Target, a bacterial clan AA aspartic protease: MGLIYADIELANAKNGSLKSMVVKALVDTGAMTLCIPEHIAIQLQLQEIDKREVTAADERRHVVPYVGPVQIKFANRTCFTGALVIGESVLLGAVPMEDMDLVISPSGQTVTVNPKSPNIPSVVVK

Starting nanobody (VHH): DVQLVESGGGLVQPGGSLRLSCAASESFFVFNTMAWYRQGPGEQRELVAVITFQGTPQYADSVKGRFTISRDNAKNMVYLLMSNLRPEDTAVYYCNRLDGGPWGQGTQVTVSS

This is the structural model for those sequences.
């Protein structure tokens, strides 16, 4: 399989008593944010905190729920983010990847923590 | 209710090219990661390529550099441009969402001299 996935743990950051979920997320470096299907948002009891207008590649516009706060864990990394409720797959976008300082391995087969900074995420402040 | 129609298959010589098309209903297509799968004789269906709703493609190792997936969200179409075809690419090709749904009839690709 040549697809790039990450096994990530998702939790409702406002309710630590809820059971987290480990999900297989497709890495989508062309997207900015975490995207989750509706059934995951429901299972984690994530609250709609805003709406977002998303534009598909054909410039059609849709309004979708923006839910959160979501805690993401991967290896020794954690971040908090909102998520778009859209589609049928979990997509891991560029923002949480950068926040947790995750990289695609040199072989292009897996996601790892940045090996040049394995203990602490290294992020760019712009 | 048929939500997917694959087309564009045929008989082609090794080294040749084909372009497959998949027409999907809007509700099946919009905001979903779309994929091409294939099933050779006596084999299980295997994933070939995916493309996210934002247009980011990924490929199985066996087809990298030879196949190109694309989508036209205005027409609800997914395409697979296959180049430098090999006999091992002989299969029925199916399109679907990455995480499943009803299967279409597929389109046969046969690579033979």
């Amino acid at each position: 399989m040549g697809l790039i996935y990450a096994d990530i743990e998702l939790a409702n950051a406002k309710n630590g008593s809820l059971k987290s979920m480990v999900v297989k997320a497709l890495v989508d470096t062309g997207a900015m944010t975490l995207c989750i299907p509706e059934h995951i948002a429901i299972q984690l009891q994530l609250q709609e905190i805003d709406k977002r207008e998303v534009t598909a590649a054909d410039e059609r516009r849709h309004v979708v729920p923006y839910v959160g706060p979501v805690q993401i864990k991967f290896a020794n990394r954690t971040c908090f983010t909102g998520a778009l409720v859209i589609g049928e797959s979990v997509l891991l976008g560029a923002v949480p990847m950068e926040d947790m300082d995750l990289v695609i391995s040199p072989s292009g087969q897996t996601v790892t923590v940045n090996p040049k900074s394995p203990n602490i995420p290294s992020v760019v402040v712009k | 209710d048929v939500q997917l129609v694959e087309s564009g298959g045929g008989l082609v010589q090794p080294g040749g090219s084909l372009r497959l098309s998949c027409a999907a209903s809007e509700s099946f297509f919009v905001f979903n990661t779309m994929a091409w799968y294939r099933q050779g004789p006596g084999e299980q269906r295997e994933l070939v390529a995916v493309i996210t709703f934002q247009g980011t493609p990924q490929y199985a190792d066996s087809v990298k550099g030879r196949f190109t997936i694309s989508r036209d969200n205005a027409k609800n179409m997914v395409y697979l441009l296959m180049s430098n075809l090999r006999p091992e690419d002989t299969a029925v090709y199916y399109c679907n969402r990455l995480d499943g749904g009803p299967w279409g009839q597929g389109t046969q690709v046969t690579v033979s001299s």

The site includes a hydrophobic patch around target Val54, Ile86 and Leu91, the target's N-terminal residues, and its acidic Asp28 and Glu88. Initially, binder Phe31 and Phe53 cover the patch, binder Gln58 lies along the N-terminus, binder Thr52 and Thr56 meet Asp28, and binder Arg97 pairs with Glu88. Numbering is sequential along each chain and follows no antibody scheme.

All structures and binding effects here are computed, not measured. Each step makes replacements in the parent sequence, the best binder so far, and is compared with it.

## Step 1: Thr52Gly

Thr52Gly in CDR2 reduces predicted binding. The threonine rests against target Asp28 and hydrogen-bonds to it, whereas the variant cannot be placed reliably. Glycine probably leaves a gap and loosens the loop.

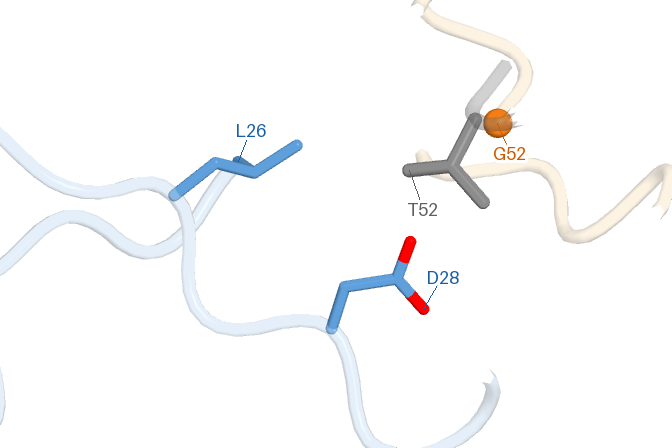
Thr52Gly near target Leu26 and Asp28, with the old side chain gray, the new one orange and target residues blue. In every panel, a dashed line is a polar contact in that particular model; the text goes by what most predictions agree on, which may be fewer bonds.

## Step 2: Thr56Ser

With Thr56Ser in CDR2, predicted binding is essentially unchanged. Serine keeps the hydrogen bond to target Asp28 and adds one to the backbone of target Gly30. Threonine's methyl group seems dispensable, but the parent sequence stays.

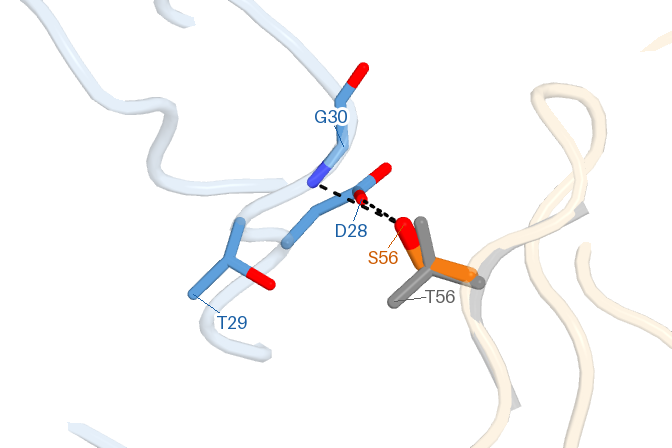
Thr56Ser beside target Asp28, Thr29 and Gly30.

## Step 3: Gln58Val and Leu98Arg

Gln58Val in CDR2 and Leu98Arg in CDR3 together reduce predicted binding, leaving no dependable pose. Valine cannot reproduce the glutamine's hydrogen bonds to the target backbone at Ile4 and Val27. Arginine brings charge where leucine grazes target Leu3, Tyr5 and Leu26. Either could be responsible.

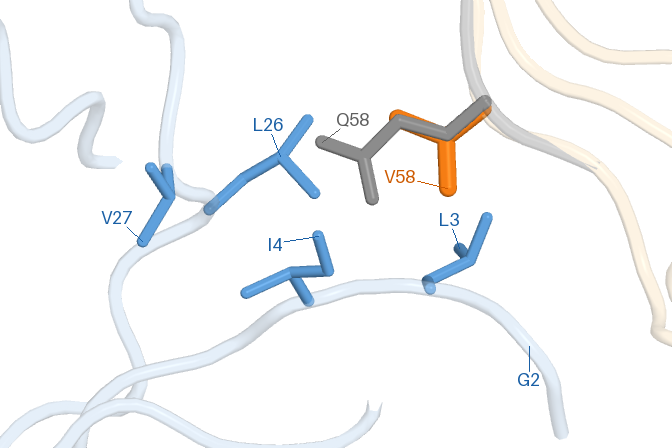
Gln58Val laid onto the earlier pose, near target Leu3, Ile4 and Val27.

## Step 4: Gln54Asn and Gln58Leu

The CDR2 pair Gln54Asn and Gln58Leu leaves predicted binding about the same and is not kept. The shorter Asn54 gives up packing against target Ala31. Leu58 trades hydrogen bonds for nonpolar contact with target Met1, Leu3 and Leu26, while binder Tyr59 gains backbone hydrogen bonds to target Met1 and Leu3. Gains and losses may cancel.

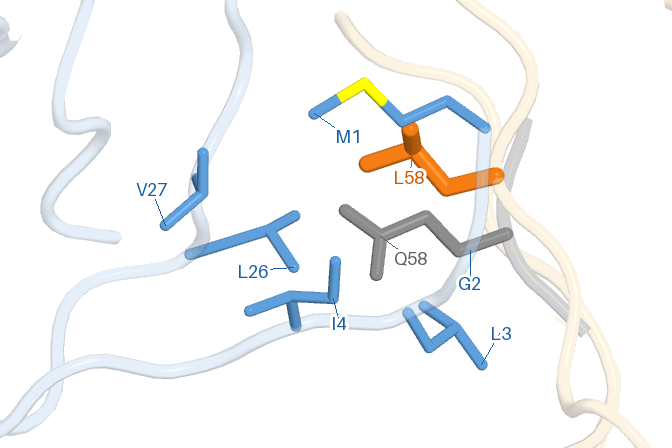
Gln58Leu among target Met1, Leu3 and Leu26.

## Step 5: Thr33Asn

After Thr33Asn in CDR1, the modelled interface deteriorates. Threonine only brushes target Leu26, Ser89 and Leu91, and the variant's placement is uncertain, so the contacts do not explain the loss.

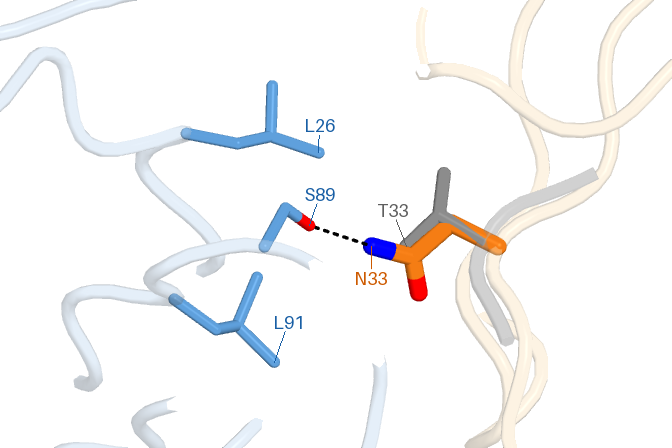
Thr33Asn near target Leu26, Ser89 and Leu91.

## Step 6: Gln54Met and Gln58Arg

Combining Gln54Met with Gln58Arg reduces predicted binding. The parent's glutamines contact target Ala31 and the target's N-terminal segment, respectively. No trustworthy pose emerges with the longer side chains, and this step cannot separate their effects.

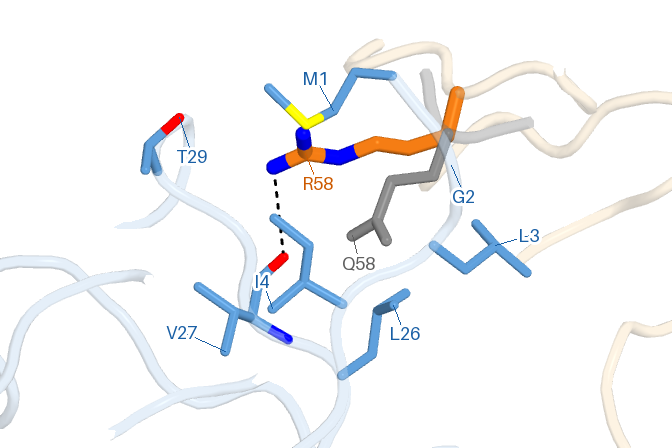
Gln58Arg near target Met1, Leu3, Ile4 and Val27.

## Step 7: Gln58Arg

Gln58Arg alone reduces predicted binding, again without a reliable pose, so it could account for the previous result. A long, charged side chain probably fits poorly where glutamine lies against target Leu3 and Ile4.

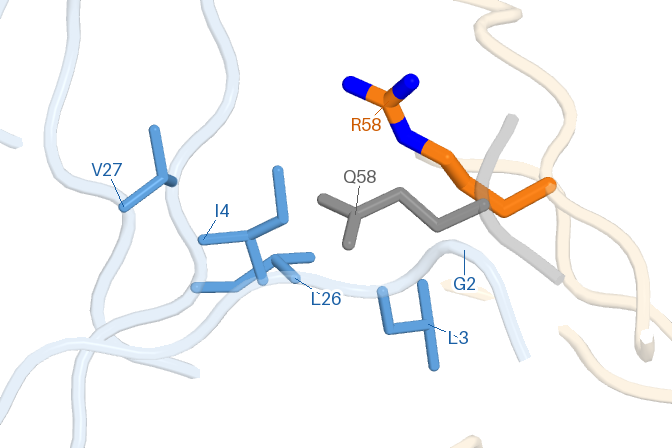
Gln58Arg beside target Leu3, Ile4 and Leu26.

## Step 8: Phe31Ser

Phe31Ser in CDR1 makes the modelled interface deteriorate. The ring covers target Val54, His62 and Ile86, and the serine variant has no settled placement. A small polar group presumably cannot supply that hydrophobic contact.

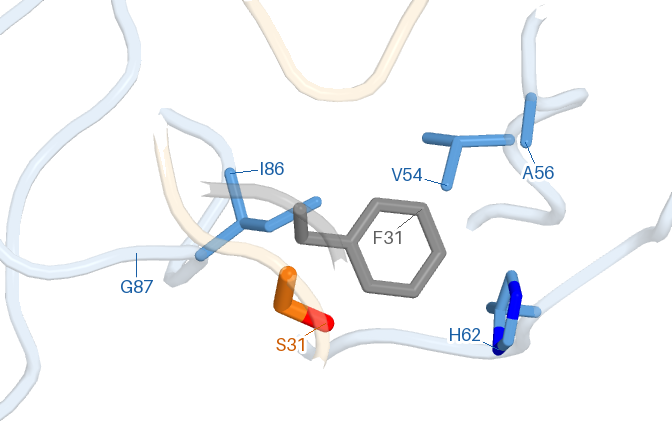
Phe31Ser facing target Val54, His62 and Ile86.

## Step 9: Phe31Glu and Thr52Leu

With Phe31Glu and Thr52Leu, predicted binding is reduced and the pose is uncertain. Glutamate would put charge against target Val54 and Ile86, while leucine cannot keep threonine's hydrogen bond to target Asp28. Both are plausible causes.

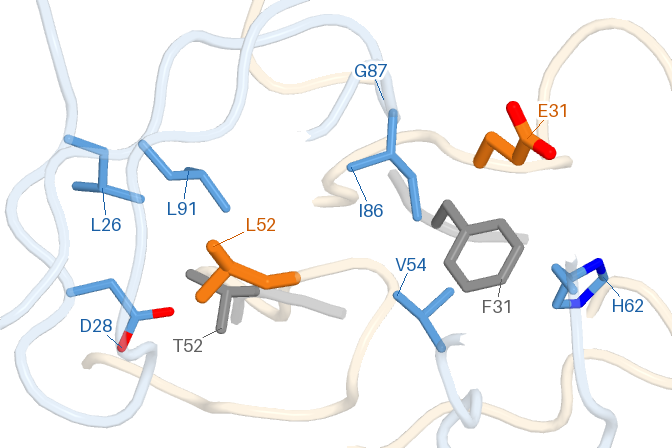
Phe31Glu and Thr52Leu with target Asp28, Val54, His62 and Ile86.

## Step 10: Thr52Asp

Thr52Asp improves predicted binding and enters the parent sequence. Aspartate still lies against target Asp28, but two nearby acids would normally repel, so this contact does not explain the gain.

The surrounding interface shifts. Binder Leu47, Arg71 and Leu98 gain packing against target Tyr5, Ala57 and Ser89, respectively. Binder Phe53 and Gln54 lose packing against target Cys35 and Ala31, and binder Thr56 loses its hydrogen bond to target Asp28. The benefit may come from this overall reseating.

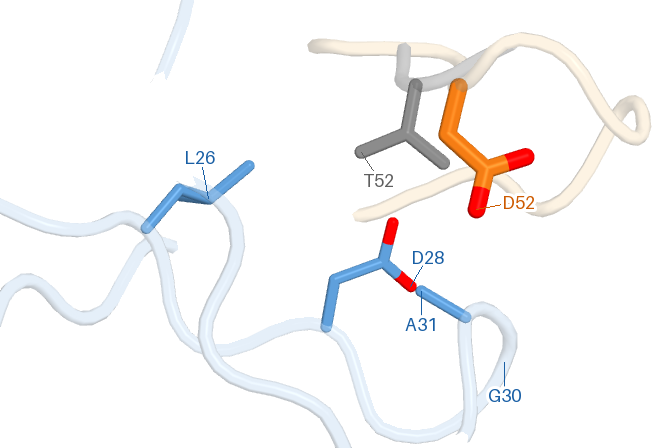
Thr52Asp near target Leu26, Asp28, Gly30 and Ala31.

## Step 11: Asp52Thr and Phe53Trp

Asp52Thr with Phe53Trp in CDR2 greatly reduces predicted binding, and no credible pose remains. The first replacement undoes the previous gain. Tryptophan may also be too bulky where phenylalanine fits against target Val54, Ile86 and Leu91, though its share is not isolated.

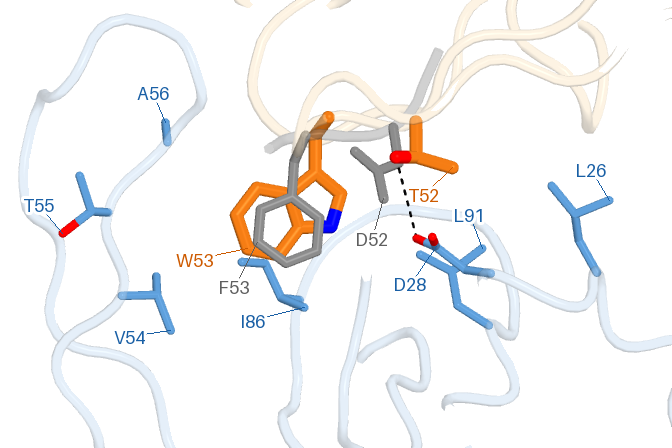
Asp52Thr and Phe53Trp with target Asp28, Val54, Ile86 and Leu91.

## Step 12: Leu98Phe

On making Leu98Phe, the modelled interface deteriorates. Leucine contacts target Leu26 and Ser89, with a backbone hydrogen bond to the latter. Phenylalanine lies against target Tyr5 and Leu26 instead, and binder Asp99 loses a hydrogen bond to that tyrosine. The ring seems to cost CDR3 its polar contacts here.

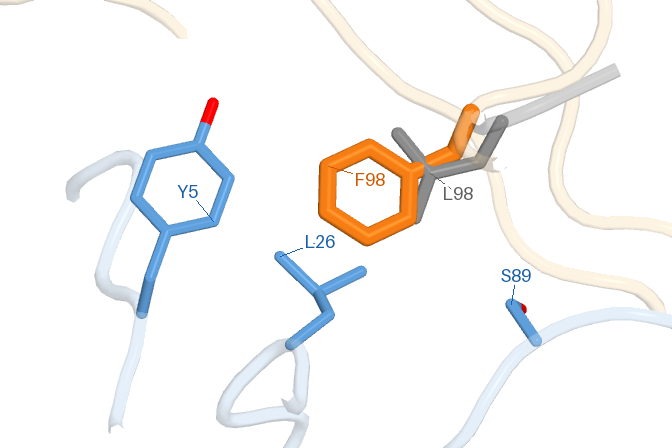
Leu98Phe among target Tyr5, Leu26 and Ser89.

## Step 13: Thr33Asn and Gln58Leu

Together, Thr33Asn and Gln58Leu improve predicted binding, and both are carried forward. Asn33 only skims target Ser89 and Leu91. Leu58 exchanges a hydrogen bond to the target Val27 backbone for packing against target Met1, Leu26 and Asp28. Binder Val50 and Phe53 gain contact with target Leu26 and Cys35, and binder Tyr59 gains a backbone hydrogen bond to target Met1.

The contacts suggest leucine as the contributor, but it is never tested alone. Since Thr33Asn is unfavorable in step 5 and the pair in step 4 is neutral, context probably matters.

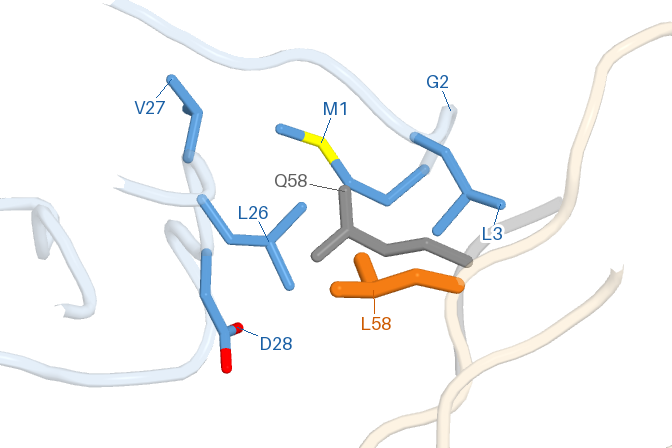
Gln58Leu with target Met1, Leu26, Val27 and Asp28.

## Step 14: Thr56Ile and Tyr59Phe

Thr56Ile and Tyr59Phe in CDR2 leave predicted binding effectively unchanged, and neither is kept. Binder position 56 now makes only glancing contact with target Asp28. Position 59 bonds to target Met1 and Leu3 through its backbone, which likely explains why its hydroxyl can go.

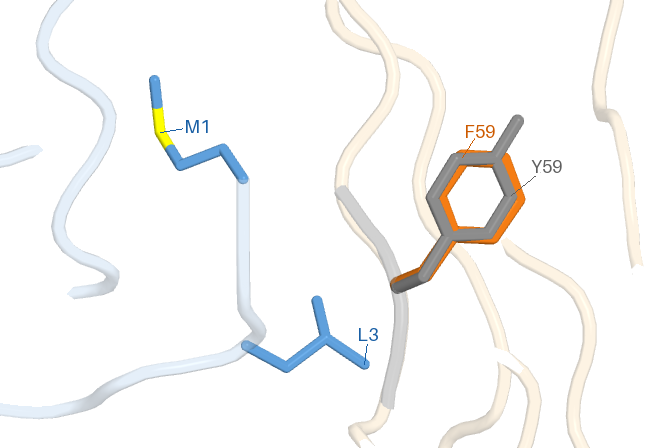
Tyr59Phe beside target Met1 and Leu3.

## Step 15: Phe53Asn and Arg97Tyr

With Phe53Asn and the CDR3 replacement Arg97Tyr, the modelled interface deteriorates sharply, and the binder cannot be placed with confidence. Asparagine is a poor substitute for a ring against target Cys35, Val54, Ile86 and Leu91, and tyrosine cannot form arginine's salt bridge to target Glu88. Either loss could dominate.

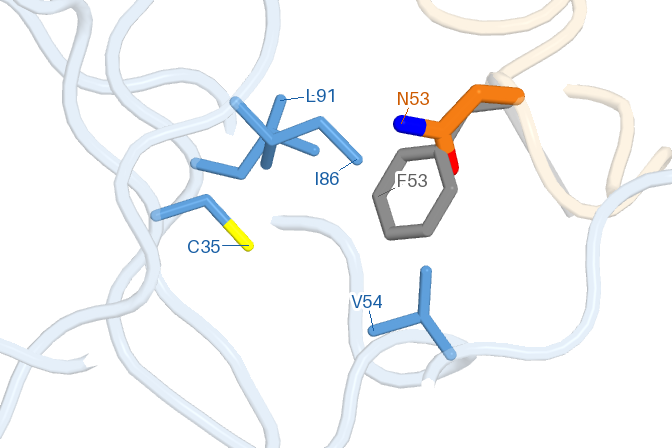
Phe53Asn laid onto the earlier pose, near target Cys35, Val54, Ile86 and Leu91.

## Step 16: Gln54Met and Leu58Arg

Gln54Met plus Leu58Arg greatly reduces predicted binding. Methionine swaps a hydrogen bond to the target Gly30 backbone for packing against target Gly30 and Ala31. Arginine forms a salt bridge to target Asp28 but loses target Leu26, and the contacts gained by binder Val50 and Phe53 in step 13 disappear. The new charge pair apparently cannot repay these losses, consistent with step 7.

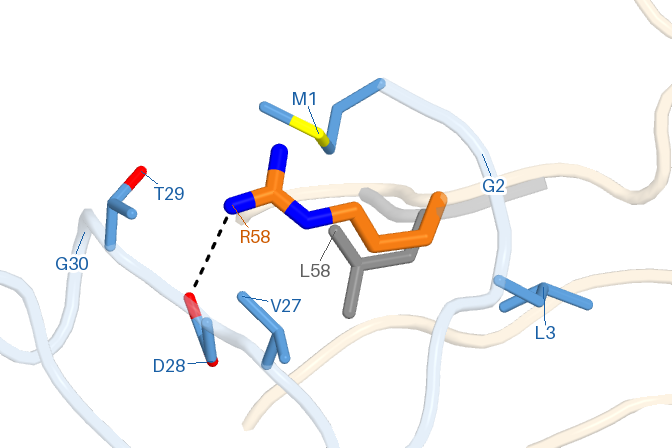
Leu58Arg near target Met1, Leu3 and Asp28.

## Step 17: Asp52Thr and Asp99Arg

Under Asp52Thr and the CDR3 replacement Asp99Arg, predicted binding is much reduced, with no dependable pose. Losing binder Asp52 probably contributes. Binder Asp99 only lightly touches target Tyr5, Glu88 and Ser89, so arginine's part is unclear.

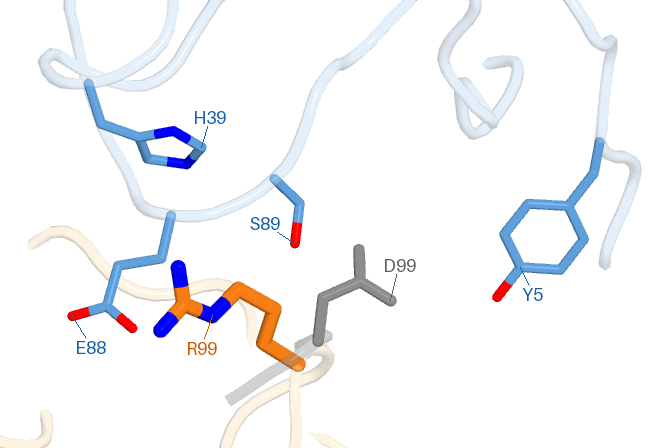
Asp99Arg near target Tyr5, His39, Glu88 and Ser89.

## Step 18: Phe31Leu

Phe31Leu improves predicted binding and is kept. Leucine retains contact with target His62 and Ile86 while giving up target Val64. Unlike serine or glutamate, it preserves hydrophobic character, and it may fit more easily than the ring, although the contacts alone do not explain the gain.

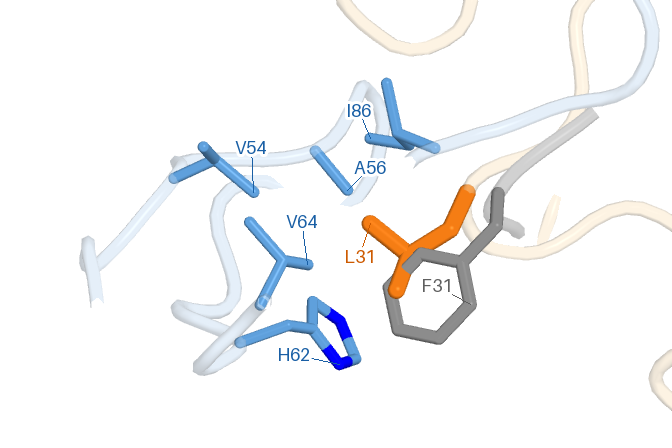
Phe31Leu facing target His62, Val64 and Ile86.

## The resulting design

The best design carries Phe31Leu, Thr33Asn, Thr52Asp and Gln58Leu, and its predicted binding is greatly improved over the start.

Final sequence: DVQLVESGGGLVQPGGSLRLSCAASESFFVLNNMAWYRQGPGEQRELVAVIDFQGTPLYADSVKGRFTISRDNAKNMVYLLMSNLRPEDTAVYYCNRLDGGPWGQGTQVTVSS

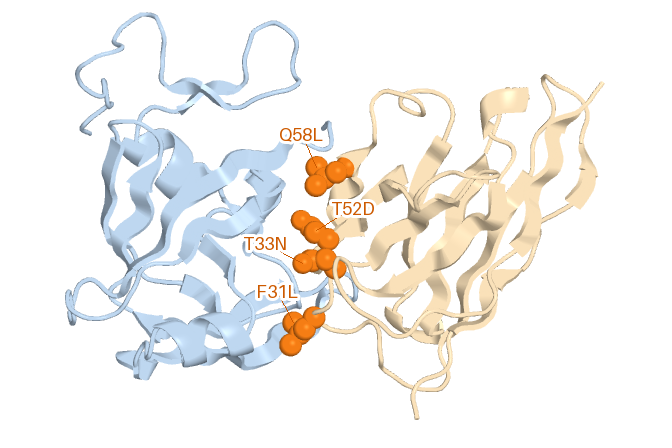
The final complex, with the target pale blue, the binder pale orange and side chains that differ from the start as orange spheres.

## What this target wants

The predictions favor hydrophobic side chains at binder positions 31 and 53, leucine and phenylalanine respectively, over the patch around target Ile86. They favor Leu58, in combination with Asn33, for contact with target Met1 and Leu26, and aspartate at binder position 52 despite its closeness to target Asp28. The best model also keeps binder Arg97 paired with target Glu88, binder Leu98 against target Ser89, and the backbone of binder position 59 bonded to the target's N-terminal segment. Side chains at binder positions 56 and 59 tolerate the modest changes tried.

The predictions disfavor serine at binder position 31, glycine at 52, arginine at 58 and phenylalanine at 98. Charge at 31 and replacement of binder Phe53 or Arg97 also look unfavorable, though that evidence comes only from paired replacements.